The nanobody covered a surface of a Bacillota CoA binding domain protein where helices, loops and a short stretch of strand brought nonpolar side chains together with lysines and acidic residues. All structures and binding effects described here were computed, and none was measured.

Target sequence: MTIQQALDQKVWAVIGATDKTEKFGYKIYKCLKDHGYEVYPVNPNVAEVDGDKCYSSLSALPVVPAVVDFVVPESAGLAALDECKELGISTVWLQPGADKPSVVEKAHALNLHVIQDCVLVQLP

Starting nanobody: QLQLVESGGGLVQAGGSMRLSCAASGSIPGALLGWHRQAPGKQRELVAAIVDDLTDYDDSVKGRFTISRDNTKNTVYLQMNSLKVEDTAVYYCARLWMQGGKSIMYWGQGTQVTVSS

Computed backbone of the complex, before any changes:
Amino acid sequence: MTIQQALDQKVWAVIGATDKTEKFGYKIYKCLKDHGYEVYPVNPNVAEVDGDKCYSSLSALPVVPAVVDFVVPESAGLAALDECKELGISTVWLQPGADKPSVVEKAHALNLHVIQDCVLVQLP
Amino acid sequence: QLQLVESGGGLVQAGGSMRLSCAASGSIPGALLGWHRQAPGKQRELVAAIVDDLTDYDDSVKGRFTISRDNTKNTVYLQMNSLKVEDTAVYYCARLWMQGGKSIMYWGQGTQVTVSS
């Protein structure tokens, strides 16, 4: 899976999306939304992001996203990878800081397609 | 090949301030640049990141550290205020670069910051 192939997918989720507008979790969610993606914010501690319902987990989403963007610490990322595998989500996009070696290695061990990049660079 | 050169590290007392600089050999508009740090026995962690005018910080440094850039000098800065012993680490400048349809993080050599009590 190339970066462009992932960007061509319509349905995304952002794990670590937040209502704190100064954080990249907000900026990444907003960027995807403003570029016309069907994007879902996921954060168990947040009710809404940019006026949209925020979901507690990937399993709570109304659809299965094609790409999951990770903006979370290592432990949350490791847990979310298991959830991706269980739900049949095949592509994970690891933002800088969410791409610790343990997370990357686990994603490969689960046979997931791994992208290490930043949405804010790719979608200006 | 892209070169990143850090400067400005050293020894400082707790409560003090320090400014790190990172000169990039290529143009920085539109690029993701950041400062990462690695404390003894720990994994390297993202401290601050910048894409054009958009910034973000690790919660442990928010309000104390400021990332900024100068596009005419292709330089990114980290202003570190109210330094704590816990900020002791090697600080690495990093830039995300697309090569052959893949994105690769390029690193400087690092600069030591030591905060004494």
């Amino acid at each position: 899976m190339t970066i462009q192939q992932a960007l061509d997918q319509k349905v995304w989720a952002v794990i670590g999306a937040t209502d704190k507008t100064e954080k990249f979790g907000y900026k990444i969610y907003k960027c995807l939304k403003d570029h016309g993606y069907e994007v879902y914010p996921v954060n168990p501690n947040v009710a809404e992001v940019d006026g949209d319902k925020c979901y507690s987990s990937l399993s709570a989403l109304p659809v299965v996203p094609a790409v999951v963007d990770f903006v979370v610490p290592e432990s949350a990322g490791l847990a979310a990878l298991d959830e991706c595998k269980e739900l049949g989500i095949s592509t994970v996009w690891l933002q800088p800081g969410a791409d610790k070696p343990s997370v990357v290695e686990k994603a490969h061990a689960l046979n997931l397609h791994v992208i290490q990049d930043c949405v804010l660079v790719q979608l200006p | 090949q892209l070169q990143l050169v850090e400067s400005g590290g050293g020894l400082v007392q707790a409560g003090g301030s320090m400014r790190l600089s990172c000169a990039a050999s290529g143009s920085i508009p539109g690029a993701l640049l950041g400062w990462h740090r690695q404390a003894p026995g720990k994994q390297r962690e993202l401290v601050a990141a910048i894409v054009d005018d958009l910034t973000d910080y690790d919660d442990s440094v928010k309000g104390r550290f400021t990332i900024s850039r100068d596009n005419t000098k292709n330089t990114v800065y980290l202003q570190m205020n109210s330094l704590k012993v816990e900020d002791t680490a090697v600080y690495y400048c990093a830039r995300l670069w697309m090569q052959g349809g893949k994105s690769i993080m390029y690193w400087g050599q690092g600069t030591q910051v030591t905060v004494s009590s």

Residues were numbered sequentially along each chain, without an antibody numbering scheme. Each mutant carried changes to the binder and was compared with the parent sequence, meaning the best design up to that point.

M98K changed a CDR3 methionine that rested against target Q122. In terms of predicted binding, it was an improvement over the parent sequence, and it was carried forward. K98 only grazed Q122, so the contacts did not explain the gain, though lysine may have suited a partly exposed position.

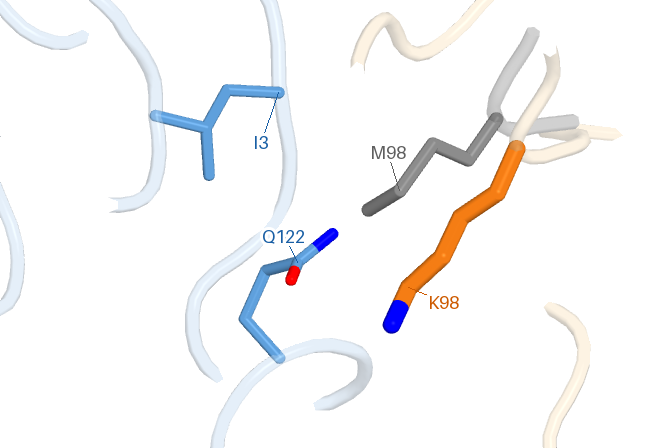
M98K beside target I3 and Q122, with the old side chain in gray, the new one in orange and target residues in blue. Each close-up shows one of several predicted models, with close polar atoms joined by dashes; a bond that most other predictions lack is treated as absent in the text.

D56N altered a CDR2 aspartate that lay against target K23 and F24, forming a salt bridge with the former and a hydrogen bond to the backbone of the latter. Against the parent sequence, it was predicted to lose heavily on binding. The mutant could not be placed reliably on the target. Since asparagine is similar in size but neutral, the missing charge was a likely cause.

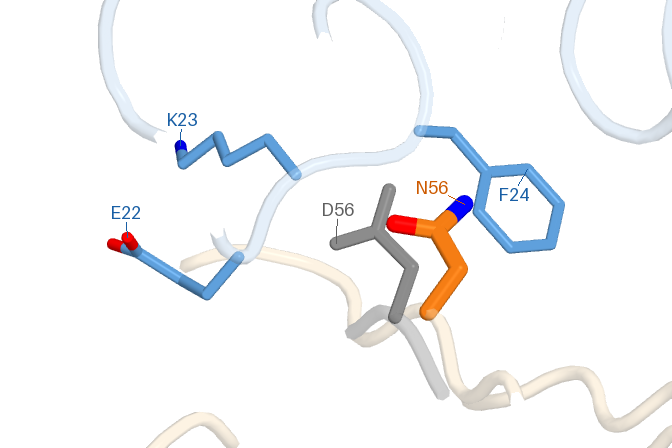
D56N with target E22, K23 and F24.

L54W replaced a CDR2 leucine that leaned on target K27. With this change, the modelled complex was far less stable. No dependable binding geometry emerged, perhaps because the large indole was hard to accommodate.

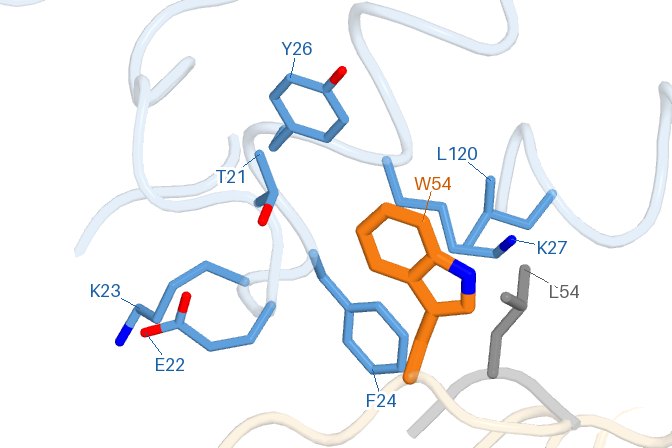
L54W among target residues including F24, Y26, K27 and L120.

D56I exchanged the aspartate that paired with target K23 and the F24 backbone. It was expected to weaken binding greatly. The binder's position became uncertain, plausibly because isoleucine could supply neither the salt bridge nor the hydrogen bond.

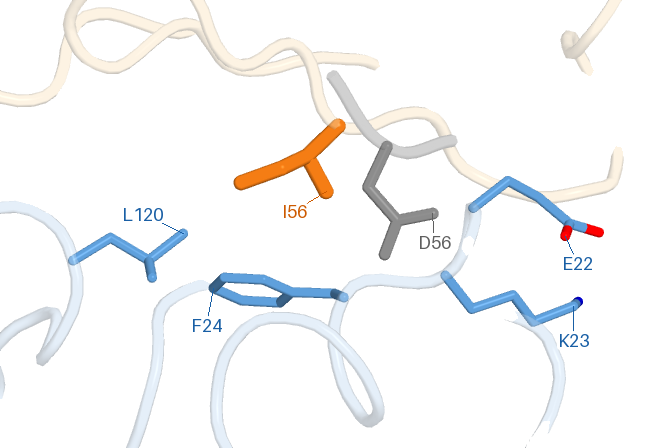
D56I with target E22, K23, F24 and L120.

S103D changed a CDR3 serine that hydrogen-bonded to target D117. Its computed effect on binding was strongly detrimental. No trustworthy complex was obtained, but putting a carboxylate in place of a hydrogen-bond donor beside D117 probably introduced repulsion.

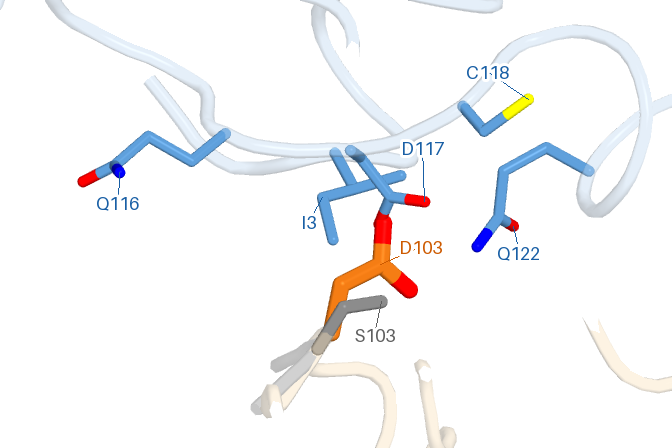
S103D laid onto the parent's pose, near target I3, D117 and Q122.

L54E substituted the leucine lying against target K27. In terms of predicted binding, it was a step backward from the parent sequence. E54 kept that contact and added a salt bridge to K27. The ion pair apparently did not repay the cost of drawing a charge partly out of water and giving up leucine's nonpolar surface.

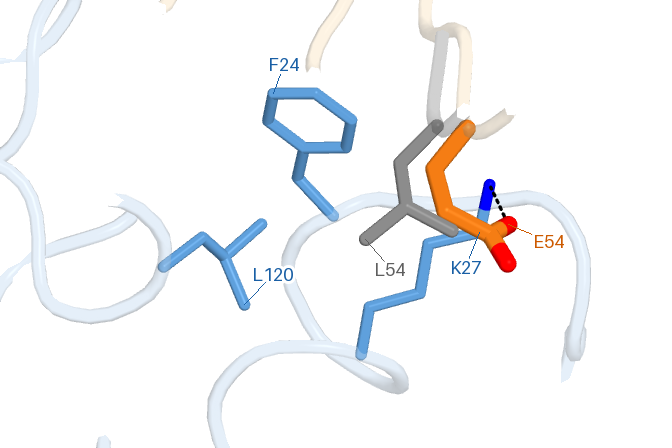
L54E with target F24, K27 and L120.

D56W+Y57Q changed both the aspartate at target K23 and F24 and the neighboring tyrosine, which made a backbone hydrogen bond to K23. Against the parent sequence, the pair lost on modelled binding by a wide margin. The new contacts could not be assigned with confidence. Losing D56 may have been enough, given the earlier mutants, and the part played by Y57Q remained unknown.

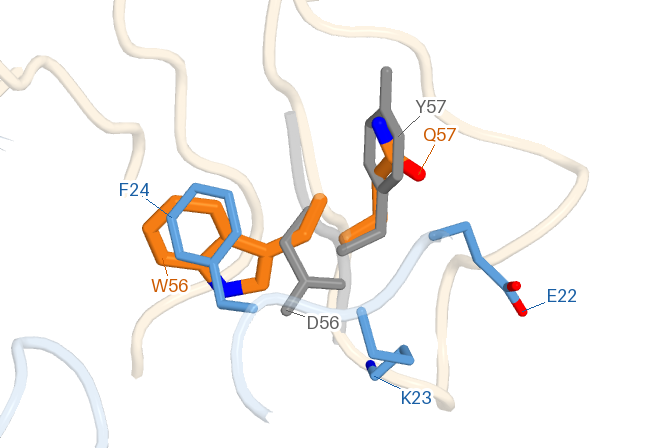
D56W+Y57Q laid onto the parent's pose, with target E22, K23 and F24.

D56E added one methylene to the acid that engaged target K23 and F24. Once the binder acquired it, the complex was predicted to be less stable. E56 still touched F24 and bonded to its backbone, but the K23 salt bridge disappeared, as did the backbone hydrogen bonds from binder T55 and Y57 to target K27 and K23. The extra length probably displaced this stretch of CDR2, and a new salt bridge from binder D58 to target K100 did not make up for it.

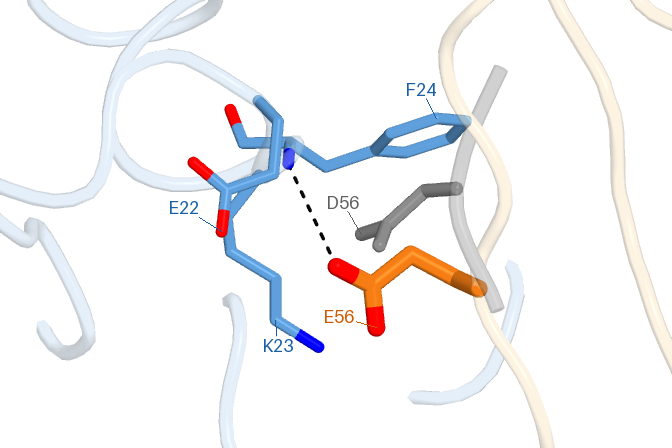
D56E with target E22, K23 and F24.

M105W replaced a CDR3 methionine that brushed target P96. It was expected to leave binding about as it was, and it was not kept. W105 sat more fully against P96, but that added contact seemed to bring no net benefit.

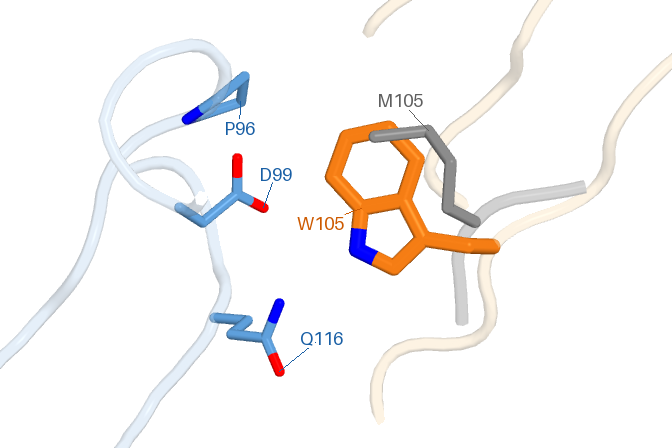
M105W with target P96, D99 and Q116.

K102F changed a CDR3 lysine that only just reached target I3. Its predicted effect on binding was favorable, and it joined M98K in the parent sequence. F102 touched I3 just as lightly, leaving the gain unexplained by the contacts. Removing the lysine may have mattered more than adding the ring.

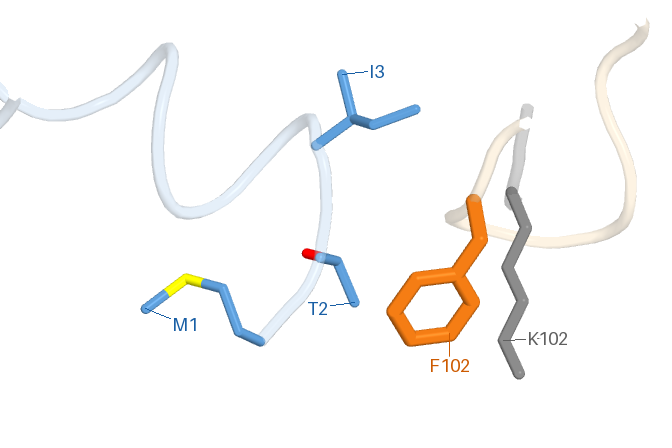
K102F beside target M1, T2 and I3.

P29I+D52R changed one residue in CDR1 and one in CDR2, neither of which had a lasting contact with the target. In terms of computed binding, the pair was a large improvement over the parent sequence, and both changes were kept. I29 still made no consistent contact, whereas R52 hydrogen-bonded to the backbone of target L120 and lay against P124. In the binder's framework, E45 gained a salt bridge to target K100 as Q43 lost touch with that lysine. Arginine's reach offered a plausible explanation, but neither change was tested alone.

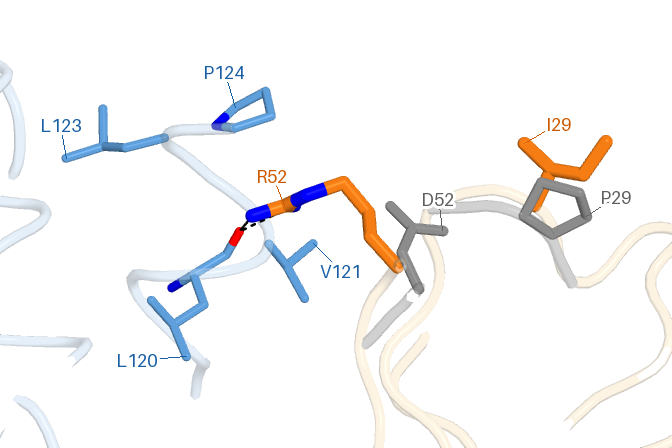
P29I+D52R, with target L120, V121, L123 and P124 drawn.

F102Q replaced the phenylalanine, which in the updated parent sequence rested on target T2. Against that parent, it roughly tied on predicted binding and was not adopted. Q102 lay against target I3, and the backbone hydrogen bond between binder G101 and I3 was lost. New contacts elsewhere, including binder L96 with target C118, may have offset the losses.

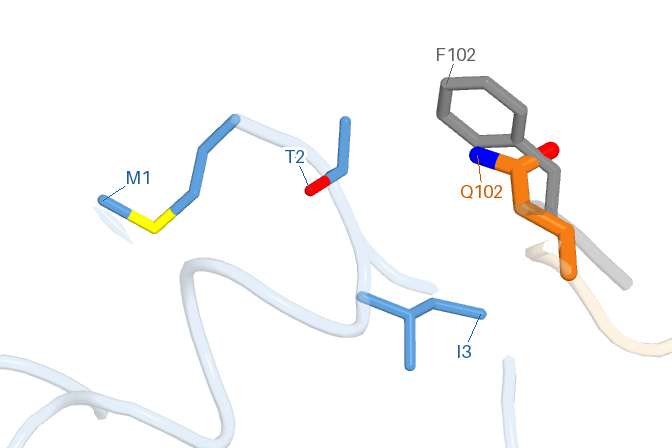
F102Q beside target M1, T2 and I3.

L54W+T55Q altered the leucine that touched target K27 and L120, along with the threonine that made a backbone hydrogen bond to K27. With both changes, the modelled complex was much less stable. W54 retained both contacts, but Q55 lost the hydrogen bond and only skimmed target E22 and F24. The salt bridge from binder E45 to target K100 also went. Tryptophan's bulk may have shifted the binder, consistent with the earlier result for L54W alone, although T55Q could have contributed.

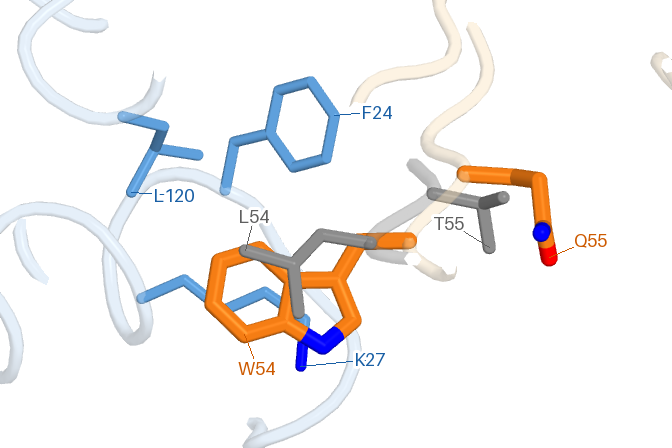
L54W+T55Q with target F24, K27 and L120.

F102G removed the side chain that rested on target T2. It was expected to leave binding essentially unchanged, so F102 stayed. G102 made only glancing contact with target I3, D117 and Q122, while contacts elsewhere were both gained and lost. Together with F102Q, this suggested that the ring was dispensable.

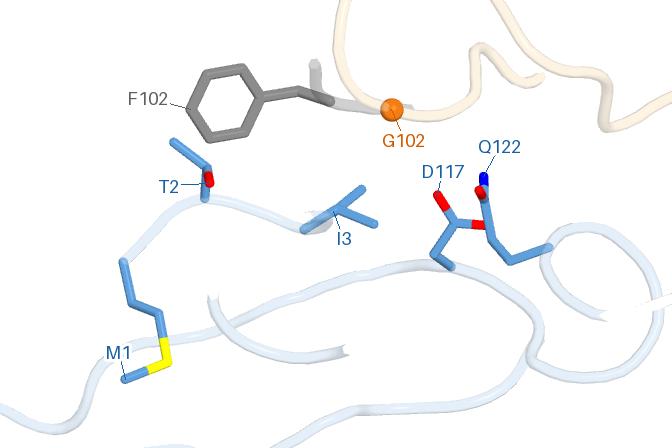
F102G with target M1, T2, I3, D117 and Q122.

V51E+G101W changed a CDR2 valine nestled against target L120 and V121, and a CDR3 glycine whose backbone hydrogen-bonded to that of target I3. The predicted effect on binding was severely detrimental, and the parent sequence was retained. The mutant had no reliable placement on the target. A charge on the nonpolar patch, a bulky residue in place of a flexible glycine, or both could have been responsible.

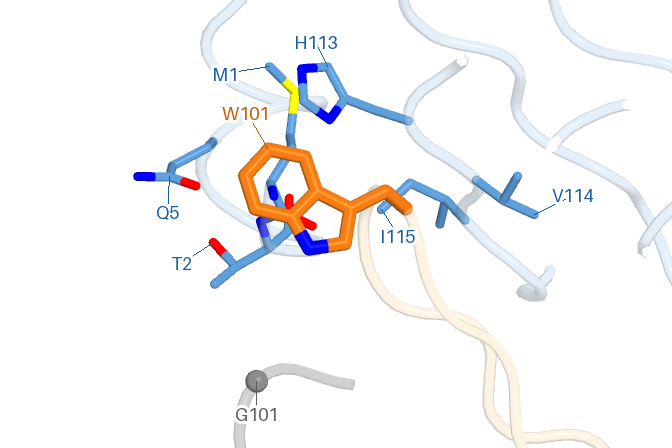
G101W laid onto the parent's pose, near target residues including M1, T2, Q5 and I115.

The best design overall was P29I+D52R+M98K+K102F, which was predicted to bind far better than the starting nanobody and had a confidently modelled interface.

Final sequence: QLQLVESGGGLVQAGGSMRLSCAASGSIIGALLGWHRQAPGKQRELVAAIVRDLTDYDDSVKGRFTISRDNTKNTVYLQMNSLKVEDTAVYYCARLWKQGGFSIMYWGQGTQVTVSS

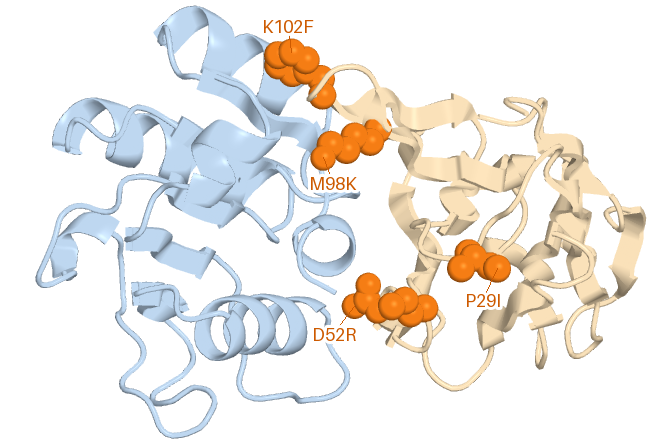
The whole final complex, with the target in pale blue, the binder in pale orange and the side chains that differ from the start as orange spheres.

Against this target, the predictions favored a closely fitted CDR2. Binder position 56 called for aspartate, whose charge and short reach suited target K23 and the F24 backbone. Leucine did best at position 54, against target K27 and L120. Around them, binder T55 and Y57 made backbone hydrogen bonds, A49 and V51 covered target F24, L120 and V121, and framework residues E45, D59 and K62 formed salt bridges with target K100, K23 and E22, respectively. Arginine at 52, reaching target L120 and P124, was favored in combination with isoleucine at 29.

In CDR3, the models preferred lysine over methionine at 98, where it hydrogen-bonded to target Q122 in the final complex, and serine over aspartate at 103, facing target D117. Position 102 accepted phenylalanine, glutamine or glycine about equally, with lysine trailing phenylalanine, and extra bulk at 105 added little. The predictions argued against replacing D56 even conservatively, putting tryptophan or glutamate at 54, placing an acid at 103, or combining a charge at 51 with a large side chain at 101.